# Nanobody substitutions at the surface of a DegV family protein

The target was a DegV family protein from Anaerolinea sp., possibly a single domain of it: EVVVILLSGHFSGAMLSAQQAAQQSPIPVHVYDSRAVTAGLAWQVLAAARARERGASAQEMLAAADEVRRKVRLVIALDTLEYLHRGGRIGKAAWLAGSVLRIKPLVRVNHETGIVEAYGVERTRQRVIEAMIKRFFSEVAGEGRLHVAVMHGMAEEEAQAIAAHIRQEYPDAEVYVHLTGPILGLNTGPRALALGGYRE

The starting nanobody was: QVQLQESGGGLVQAGGSLRLSCAASGSIFDYQVLGWYRQAPGKQRELVAVILSDGTKYADSVKGRFTISRDNAKNTVYLQMDSLRPEDTAVYYCNAEDYLQPELQYWGQGTQVTVSS

Structure prediction before any mutation:
């Protein structure tokens, strides 16, 4: 049996191709839409892989991934509206109002739908980073061990500072800092920061 | 789901003032683009003013005379219209849209503003 865990179908057509291939496979192939990108996907894959290491069946691996999918949150702080605009994601009215003040967008990937959604705006980089952190932790439910990735587009010093603060507050947390390029299906631009994670 | 209802229109003499209100039936979030548009008889609808967070933009024809504002506690957006001119006569529409999904827009039914000389 084979388990295939894919990017959100809103970002990639790989889901359709994988489903078609699974229908033609002589062995059971389980295709699963993570409804996530980047760390949101990665945590689900890692949960499935860790279940397999404990001897889990394909069904149990999918259940492990699905439990993480429901818990995982991904919040992204952008340095500028410009790259969303270039990518065709921003309406004319929003661009006109927002570009005057150089607003800092806060966005998320909705863990239920896999769709990128507006989640806030701030006027300064400091405020959008603070909002990202506050909103991420307000949404991440549970009392178990924290698993979080701090992702960045060429903003390593800021990302490491965020990670250090998290490790101080959650000493047993699993924390990664990761450089990310342009996110597939979402043009985040340089100096983007993101938190992606869940609690057990 | 947001439903919008405009109020405050009416007949006013040139040089006068009106304050338009737009009440939302649901929550208005700081990341929604709120705006006022107008349509005069025989003309296409045009942008009057927009606000996103506290960033604003005005049509050139209304700069210095009109002010858009919001009161999140009351789920209401306002358009203060001062120094009104006959050419400001139109139906004024309130609009809300998500900045990341501009195809998801909500419109009010409009309120008539008539400026007499």
């Amino acid at each position: 049996e084979v388990v295939v865990i894919l990017l959100s179908g809103h970002f990639s057509g790989a889901m359709l191709s994988a489903q078609q291939a699974a229908q033609q496979s002589p062995i059971p192939v389980h295709v699963y839409d993570s409804r996530a990108v980047t760390a949101g996907l990665a945590w689900q894959v890692l949960a499935a892989a860790r279940a397999r290491e404990r001897g889990a069946s394909a069904q149990e691996m999918l259940a492990a991934a699905d439990e993480v999918r429901r818990k995982v949150r991904l919040v992204i702080a952008l340095d500028t509206l410009e790259y969303l605009h270039r990518g065709g994601r921003i309406g004319k009215a929003a661009w006109l109002a927002g570009s005057v003040l150089r607003i800092k967008p806060l966005v998320r990937v909705n863990h239920e739908t896999g769709i990128v959604e507006a989640y806030g705006v701030e006027r300064t980089r400091q405020r959008v980073i603070e909002a990202m952190i506050k909103r991420f932790f307000s949404e991440v439910a549970g009392e178990g061990r924290l698993h979080v990735a701090v992702m960045h587009g060429m903003a390593e010093e800021e990302a490491q500072a965020i990670a250090a603060h998290i490790r101080q507050e959650y000493p047993d947390a699993e924390v990664y800092v990761h450089l990310t390029g342009p996110i597939l299906g979402l043009n985040t631009g340089p100096r983007a920061l993101a938190l992606g994670g869940y609690r057990e | 789901q947001v439903q919008l209802q405009e109020s405050g229109g009416g007949l006013v003499q040139a040089g006068g003032s009106l304050r338009l209100s737009c009440a939302a039936s649901g929550s208005i979030f700081d990341y929604q683009v709120l705006g006022w548009y107008r349509q005069a008889p025989g003309k296409q609808r045009e942008l009057v003013a927009v606000i996103l967070s506290d960033g604003t933009k005005y049509a050139d024809s209304v700069k210095g005379r009109f002010t858009i504002s919001r009161d999140n506690a009351k789920n209401t957006v306002y358009l203060q219209m001062d120094s009104l001119r006959p050419e400001d006569t139109a139906v004024y529409y309130c609009n809300a849209e998500d900045y990341l999904q501009p195809e998801l827009q909500y419109w009010g039914q409009g309120t008539q503003v008539t400026v007499s000389s």

The site combined helical residues, including target Leu81, Leu84, Lys92 and Trp95, with largely hydrophobic strands at Pro105–Val107 and Ile115–Val121 and their neighbouring loops. Initially, the binder's CDR3 laid Tyr99 and Leu100 against the strands, with CDR1 Tyr31 alongside, while CDR2 Asp54 formed a salt bridge to target Arg123.

Numbering is sequential along each chain, and residues belong to the binder unless marked as the target's. All structures and outcomes here were computed, and none was tested experimentally.

## 1. Positions 52, 57 and 99

The first design put glutamate in place of Leu52, tyrosine in place of Lys57 and tryptophan in place of Tyr99, and was predicted to be strongly deleterious. In CDR2, Leu52 had rested on target Ala94 and Ile103, and Lys57 on target Leu96. Tyr99 had fitted among target Leu81, Ile90, Pro105, Ala118 and Val121. No reliable pose emerged, so a charge against hydrophobic surface and an oversized ring were only possible explanations.

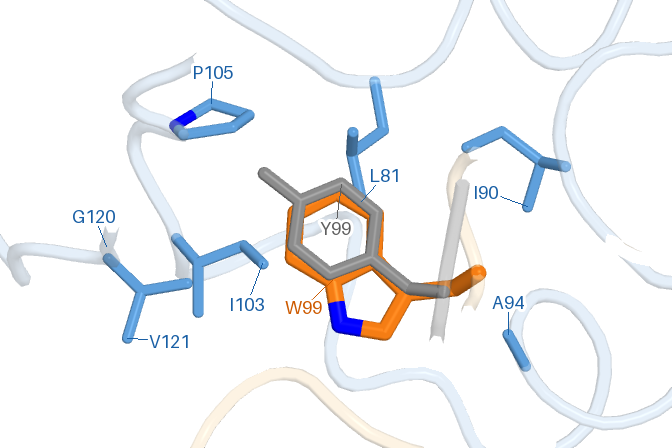
Tryptophan in place of Tyr99 near target Leu81, Pro105 and Val121, with the old side chain gray, the new one orange and target residues blue. Dashes in these pictures mark polar contacts in a single prediction; the description keeps to bonds found in a majority of the models.

## 2. Positions 31 and 98

With aspartate in place of Tyr31 and glutamate in place of Asp98, the nanobody was predicted to bind far more weakly. Tyr31 had covered target Ala118, Tyr119 and Gly120, whereas CDR3 Asp98 only grazed target Ala118. Losing the ring seemed the likelier cause, although the variant could not be placed with confidence.

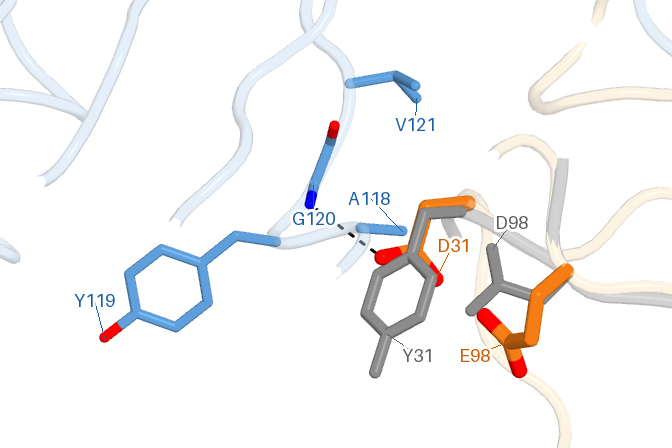
Aspartate in place of Tyr31 and glutamate in place of Asp98, with target Ala118 through Val121.

## 3. Position 97

Tyrosine in place of Glu97, alone, was expected to hurt badly. This CDR3 glutamate had made only glancing contact with target Gly91, Ala93 and Ala94, which hardly explained so large an effect. There may have been no room for a ring, or the charge may have mattered, but the new pose was too uncertain to tell.

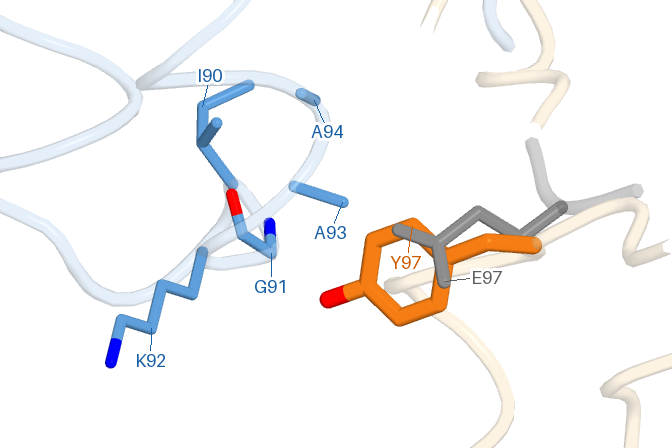
Tyrosine in place of Glu97, overlaid on the earlier pose beside target Ile90 through Ala94.

## 4. Positions 55, 98 and 99

Next came threonine in place of Gly55, serine in place of Asp98 and alanine in place of Tyr99. The predicted effect was strongly negative, with no dependable pose. CDR2 Gly55, like Asp98, had been peripheral, but Tyr99 had both filled a hydrophobic pocket and hydrogen-bonded to the backbone of target Leu106 and Gly120. A methyl group would presumably leave that pocket mostly empty.

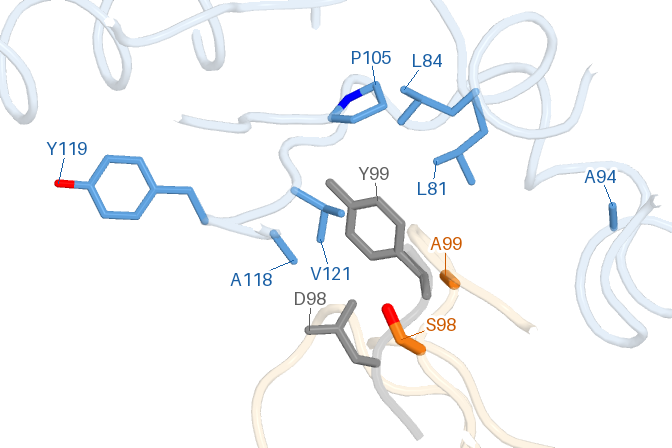
Alanine in place of Tyr99 and serine in place of Asp98, with target Leu81, Pro105 and Ala118.

## 5. Positions 32, 55 and 99

Methionine in place of Gln32, alanine in place of Gly55 and phenylalanine in place of Tyr99 were together predicted to be beneficial. This design replaced the starting sequence as the incumbent.

Lacking the hydroxyl, Phe99 gave up the backbone hydrogen bonds, left target Ile90 and reached target Leu84 and Val107. The pose shifted, and Val33 traded contact with target Ala94 for packing and a backbone hydrogen bond with target Lys92. Met32 made no lasting contact and Ala55 only light ones. A purely nonpolar ring may have suited the pocket better, though no substitution was isolated.

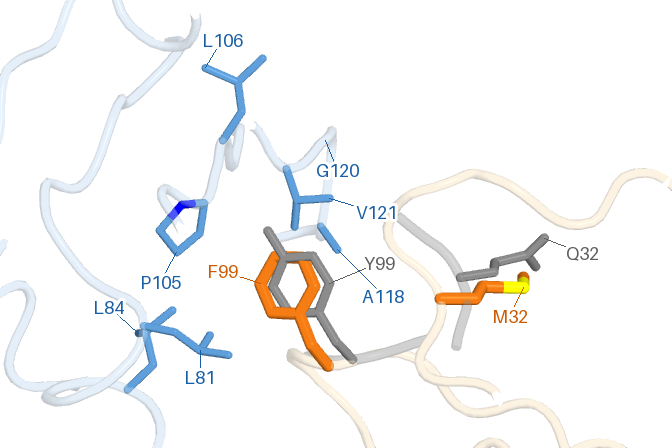
Phenylalanine in place of Tyr99 and methionine in place of Gln32, with target Leu81, Leu84 and Pro105.

## 6. Positions 55 and 98

A design with serine in place of Ala55 and glycine in place of Asp98 was predicted to bind more weakly than the new incumbent. Ser55 stayed peripheral, and Gly98 lost the faint contact with target Ala118. Its neighbours also suffered: Glu97 came off target Gly91, and Phe99 off target Leu84. Glycine may have loosened CDR3, although the serine could also have contributed.

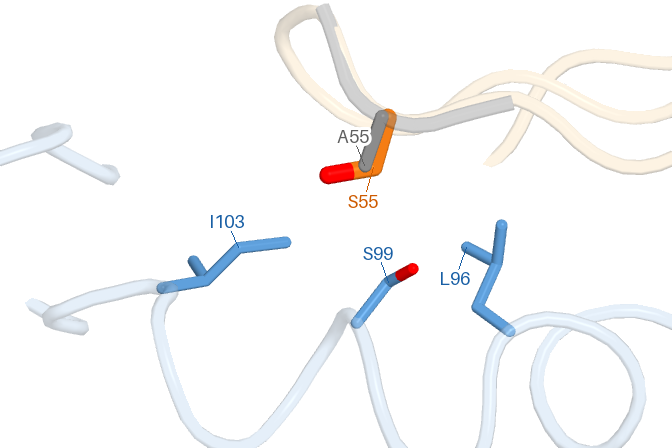
Serine in place of Ala55, with target Leu96, Ser99 and Ile103.

## 7. Positions 31, 98 and 99

Phenylalanine in place of Tyr31, glutamate in place of Asp98 and tyrosine in place of Phe99 were expected to hurt. Phe31 and Glu98 kept their predecessors' contacts. Tyr99 recovered its hydrogen bonds, but the pose shifted, and both Val33 and framework Leu47 lost hold of target Lys92. This partial reversal of design 5 suggested that satisfying the hydroxyl came at the expense of contacts around that lysine.

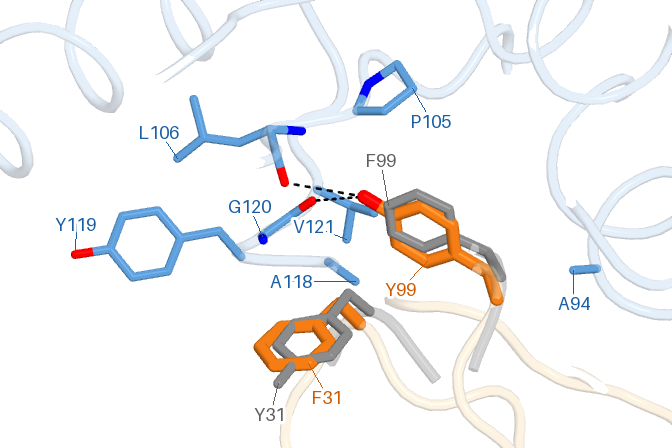
Tyrosine in place of Phe99 and phenylalanine in place of Tyr31, with target Leu106, Tyr119 and Gly120.

## 8. Positions 33 and 100

For glutamate in place of Val33 with proline in place of Leu100, the predicted effect was severely negative. CDR1 Val33 had sat against target Lys92 and Ala93. Leu100 had contacted target Leu84, Val107 and Val116 through Ala118, with a backbone hydrogen bond to target Arg89. No trustworthy complex was obtained. Proline restricts the backbone and lacks an amide hydrogen, while glutamate is costly to bury, so either could have been responsible.

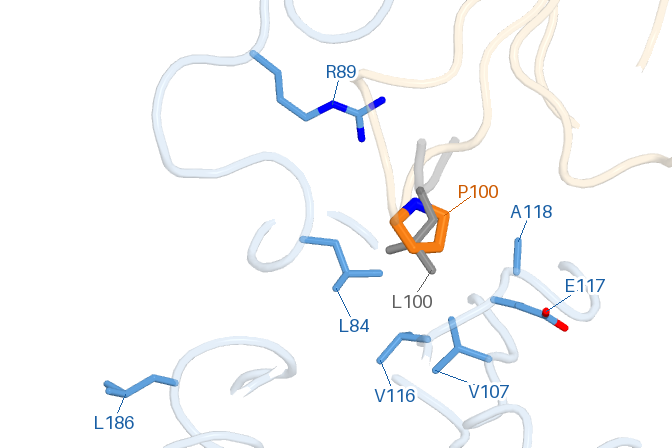
Proline in place of Leu100, with target Leu84, Arg89, Val107 and Val116.

## 9. Position 104

Aspartate in place of Leu104 was predicted to be neutral, and the incumbent stayed. Neither side chain at this CDR3 position engaged the target consistently, which probably explained the tolerance for such different chemistry.

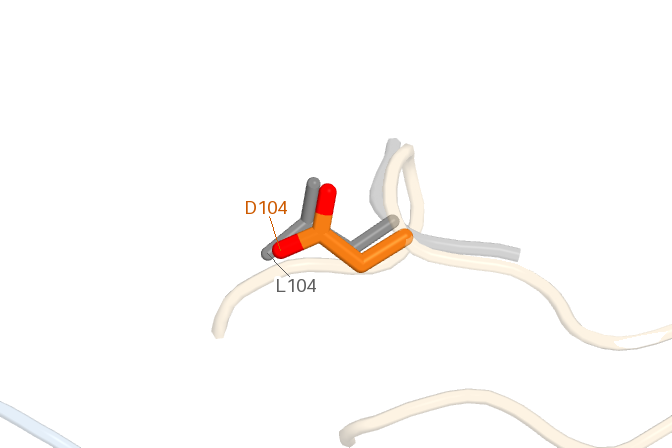
Aspartate in place of Leu104, with no target residue near enough to draw.

## 10. Position 59

Tyrosine in place of Ala59 was expected to make little difference and was not kept. Both residues leaned on target Trp95 from CDR2, and the larger ring found no additional partner.

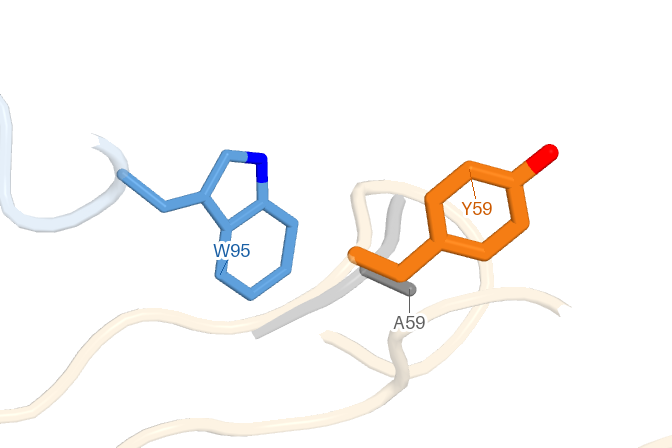
Tyrosine in place of Ala59, beside target Trp95.

## 11. Positions 34, 50 and 54

This design combined glutamine in place of Leu34, aspartate in place of Val50 and tyrosine in place of Asp54. The predicted effect was neutral, leaving the incumbent unchanged.

In CDR2, Asp50 gained a salt bridge to target Lys92 but lost contact with target Leu96. Tyr54 surrendered the salt bridge to target Arg123 while reaching target Ile103 and the backbone of target Arg102. CDR1 Gln34 made no persistent contact, the Val33 hydrogen bond disappeared, and Leu47 left target Lys92 and Trp95. Gains and losses apparently cancelled.

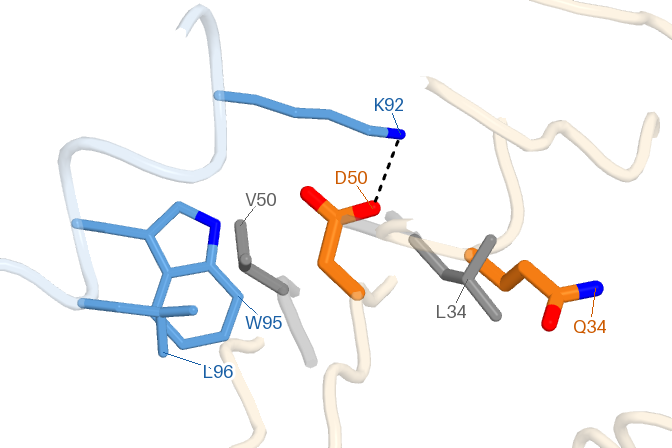
Aspartate in place of Val50 and glutamine in place of Leu34, with target Lys92, Trp95 and Leu96.

## 12. Positions 29 and 32

With proline in place of Phe29 and tyrosine in place of Met32, the design was predicted to bind more tightly and became the incumbent. Neither CDR1 position held a stable target contact before or after. Elsewhere, Ala55 settled onto target Ile103, while Tyr31, Glu97 and Phe99 each shed some packing. The contacts did not explain the gain, though proline might have steadied the loop.

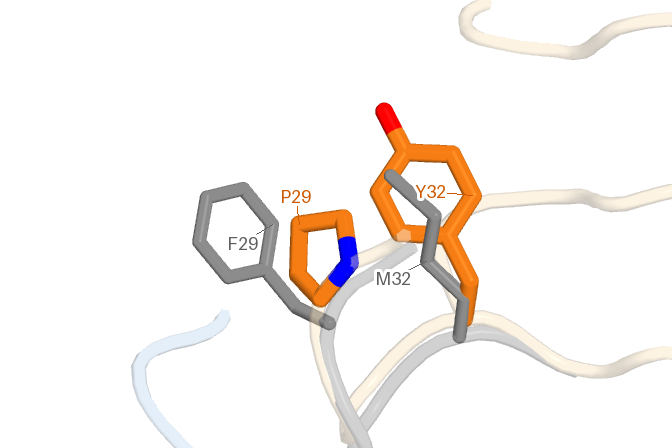
Proline in place of Phe29 and tyrosine in place of Met32, with no target residue close enough to show.

## 13. Position 58

Glutamine in place of Tyr58 was expected to help and was carried forward. Old and new side chains alike only brushed target Trp95, but neighbouring Ala59 now packed against that ring, as it had in an earlier incumbent. The benefit may have come indirectly, through a small adjustment of CDR2.

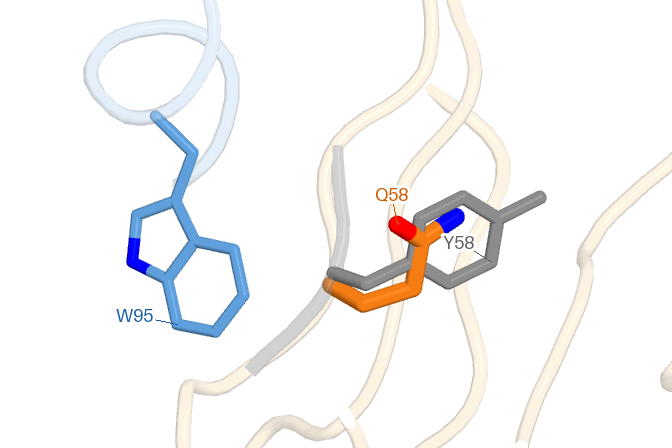
Glutamine in place of Tyr58, beside target Trp95.

## 14. Positions 53, 95 and 100

Tyrosine in place of Ser53, glutamine in place of Asn95 and valine in place of Leu100 were predicted to be deleterious. In CDR2, Tyr53 added contacts with target Val121 and Glu122, although Asp54 lost its packing against target Arg123. CDR3 Gln95 preserved a hydrogen bond to target Lys92. The shorter Val100 no longer reached target Val107, a plausible but unisolated cause of the decline.

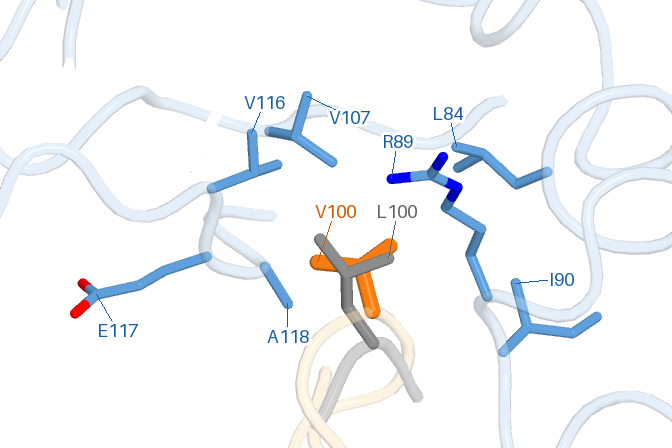
Valine in place of Leu100, with target Leu84, Val107 and Val116.

## 15. Position 100

Asparagine in place of Leu100 had a strongly negative predicted effect. Asn100 hydrogen-bonded to the backbone of target Val116 but retained packing only with target Ala118. New contacts from Asp30 to target Gly120 and Val121 did not compensate. Because asparagine is close to leucine in shape, this single substitution argued that the patch needed nonpolar surface.

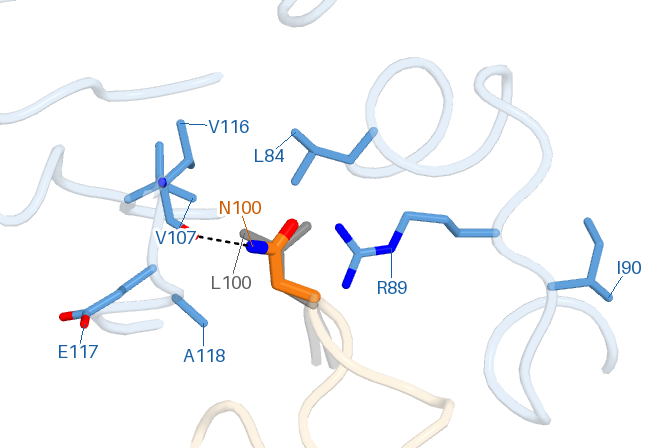
Asparagine in place of Leu100, with target Leu84, Val107, Val116 and Ala118.

## 16. Positions 30 and 33

Given phenylalanine in place of Asp30 and tyrosine in place of Val33, the nanobody was predicted to bind much more weakly. Both CDR1 rings found partners, Phe30 on target Val121 and Tyr33 additionally on target Leu96. However, the backbone hydrogen bond to target Lys92 was lost, even as Tyr37 gained a bond to that residue, and Leu52 came off target Leu96 and Val121. The added bulk may have displaced CDR2.

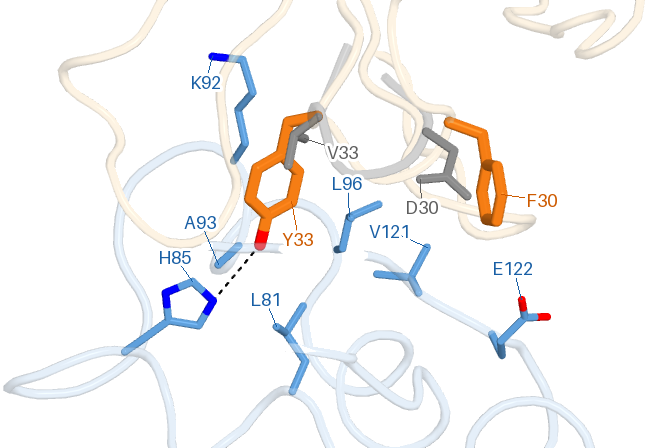
Tyrosine in place of Val33 and phenylalanine in place of Asp30, with target Lys92, Leu96 and Val121.

## The resulting nanobody

Design 13 was the best overall and was predicted to bind far more tightly than the start. It carried Pro29, Tyr32, Ala55, Gln58 and Phe99, and its interface was modelled with confidence.

Its sequence was: QVQLQESGGGLVQAGGSLRLSCAASGSIPDYYVLGWYRQAPGKQRELVAVILSDATKQADSVKGRFTISRDNAKNTVYLQMDSLRPEDTAVYYCNAEDFLQPELQYWGQGTQVTVSS

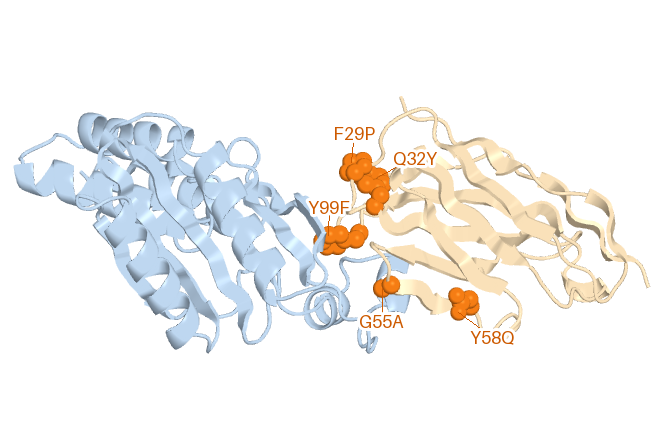
The final complex, with the target pale blue, the binder pale orange and side chains that differ from the start as orange spheres.

## What this target wants

The predictions favored a nonpolar pair in CDR3: phenylalanine at 99 against target Leu81, Pro105, Val107, Ala118 and Val121, and leucine at 100 spanning target Leu84, Val107 and Val116. An aromatic ring at 31 covered the adjoining strand.

They also favored enclosing target Lys92, with a salt bridge from Glu97, hydrogen bonds from Asn95 and the backbone of a compact Val33, and packing from Tyr37, Leu47 and Val50. CDR2 supplied aliphatic side chains at 50, 52 and 55 for target Trp95, Leu96 and Ile103, and Asp54 paired with target Arg123. Glutamine was preferred to tyrosine at 58 despite scant contact.

The clearest things to avoid were asparagine at 100 and tyrosine at 97. Combined substitutions also cautioned against tyrosine, tryptophan or alanine at 99, valine or proline at 100, acidic residues at 31, 33 or 52, and added bulk at 30 and 33. In these models, a new hydrogen bond was generally a poor exchange for well-fitted hydrophobic packing.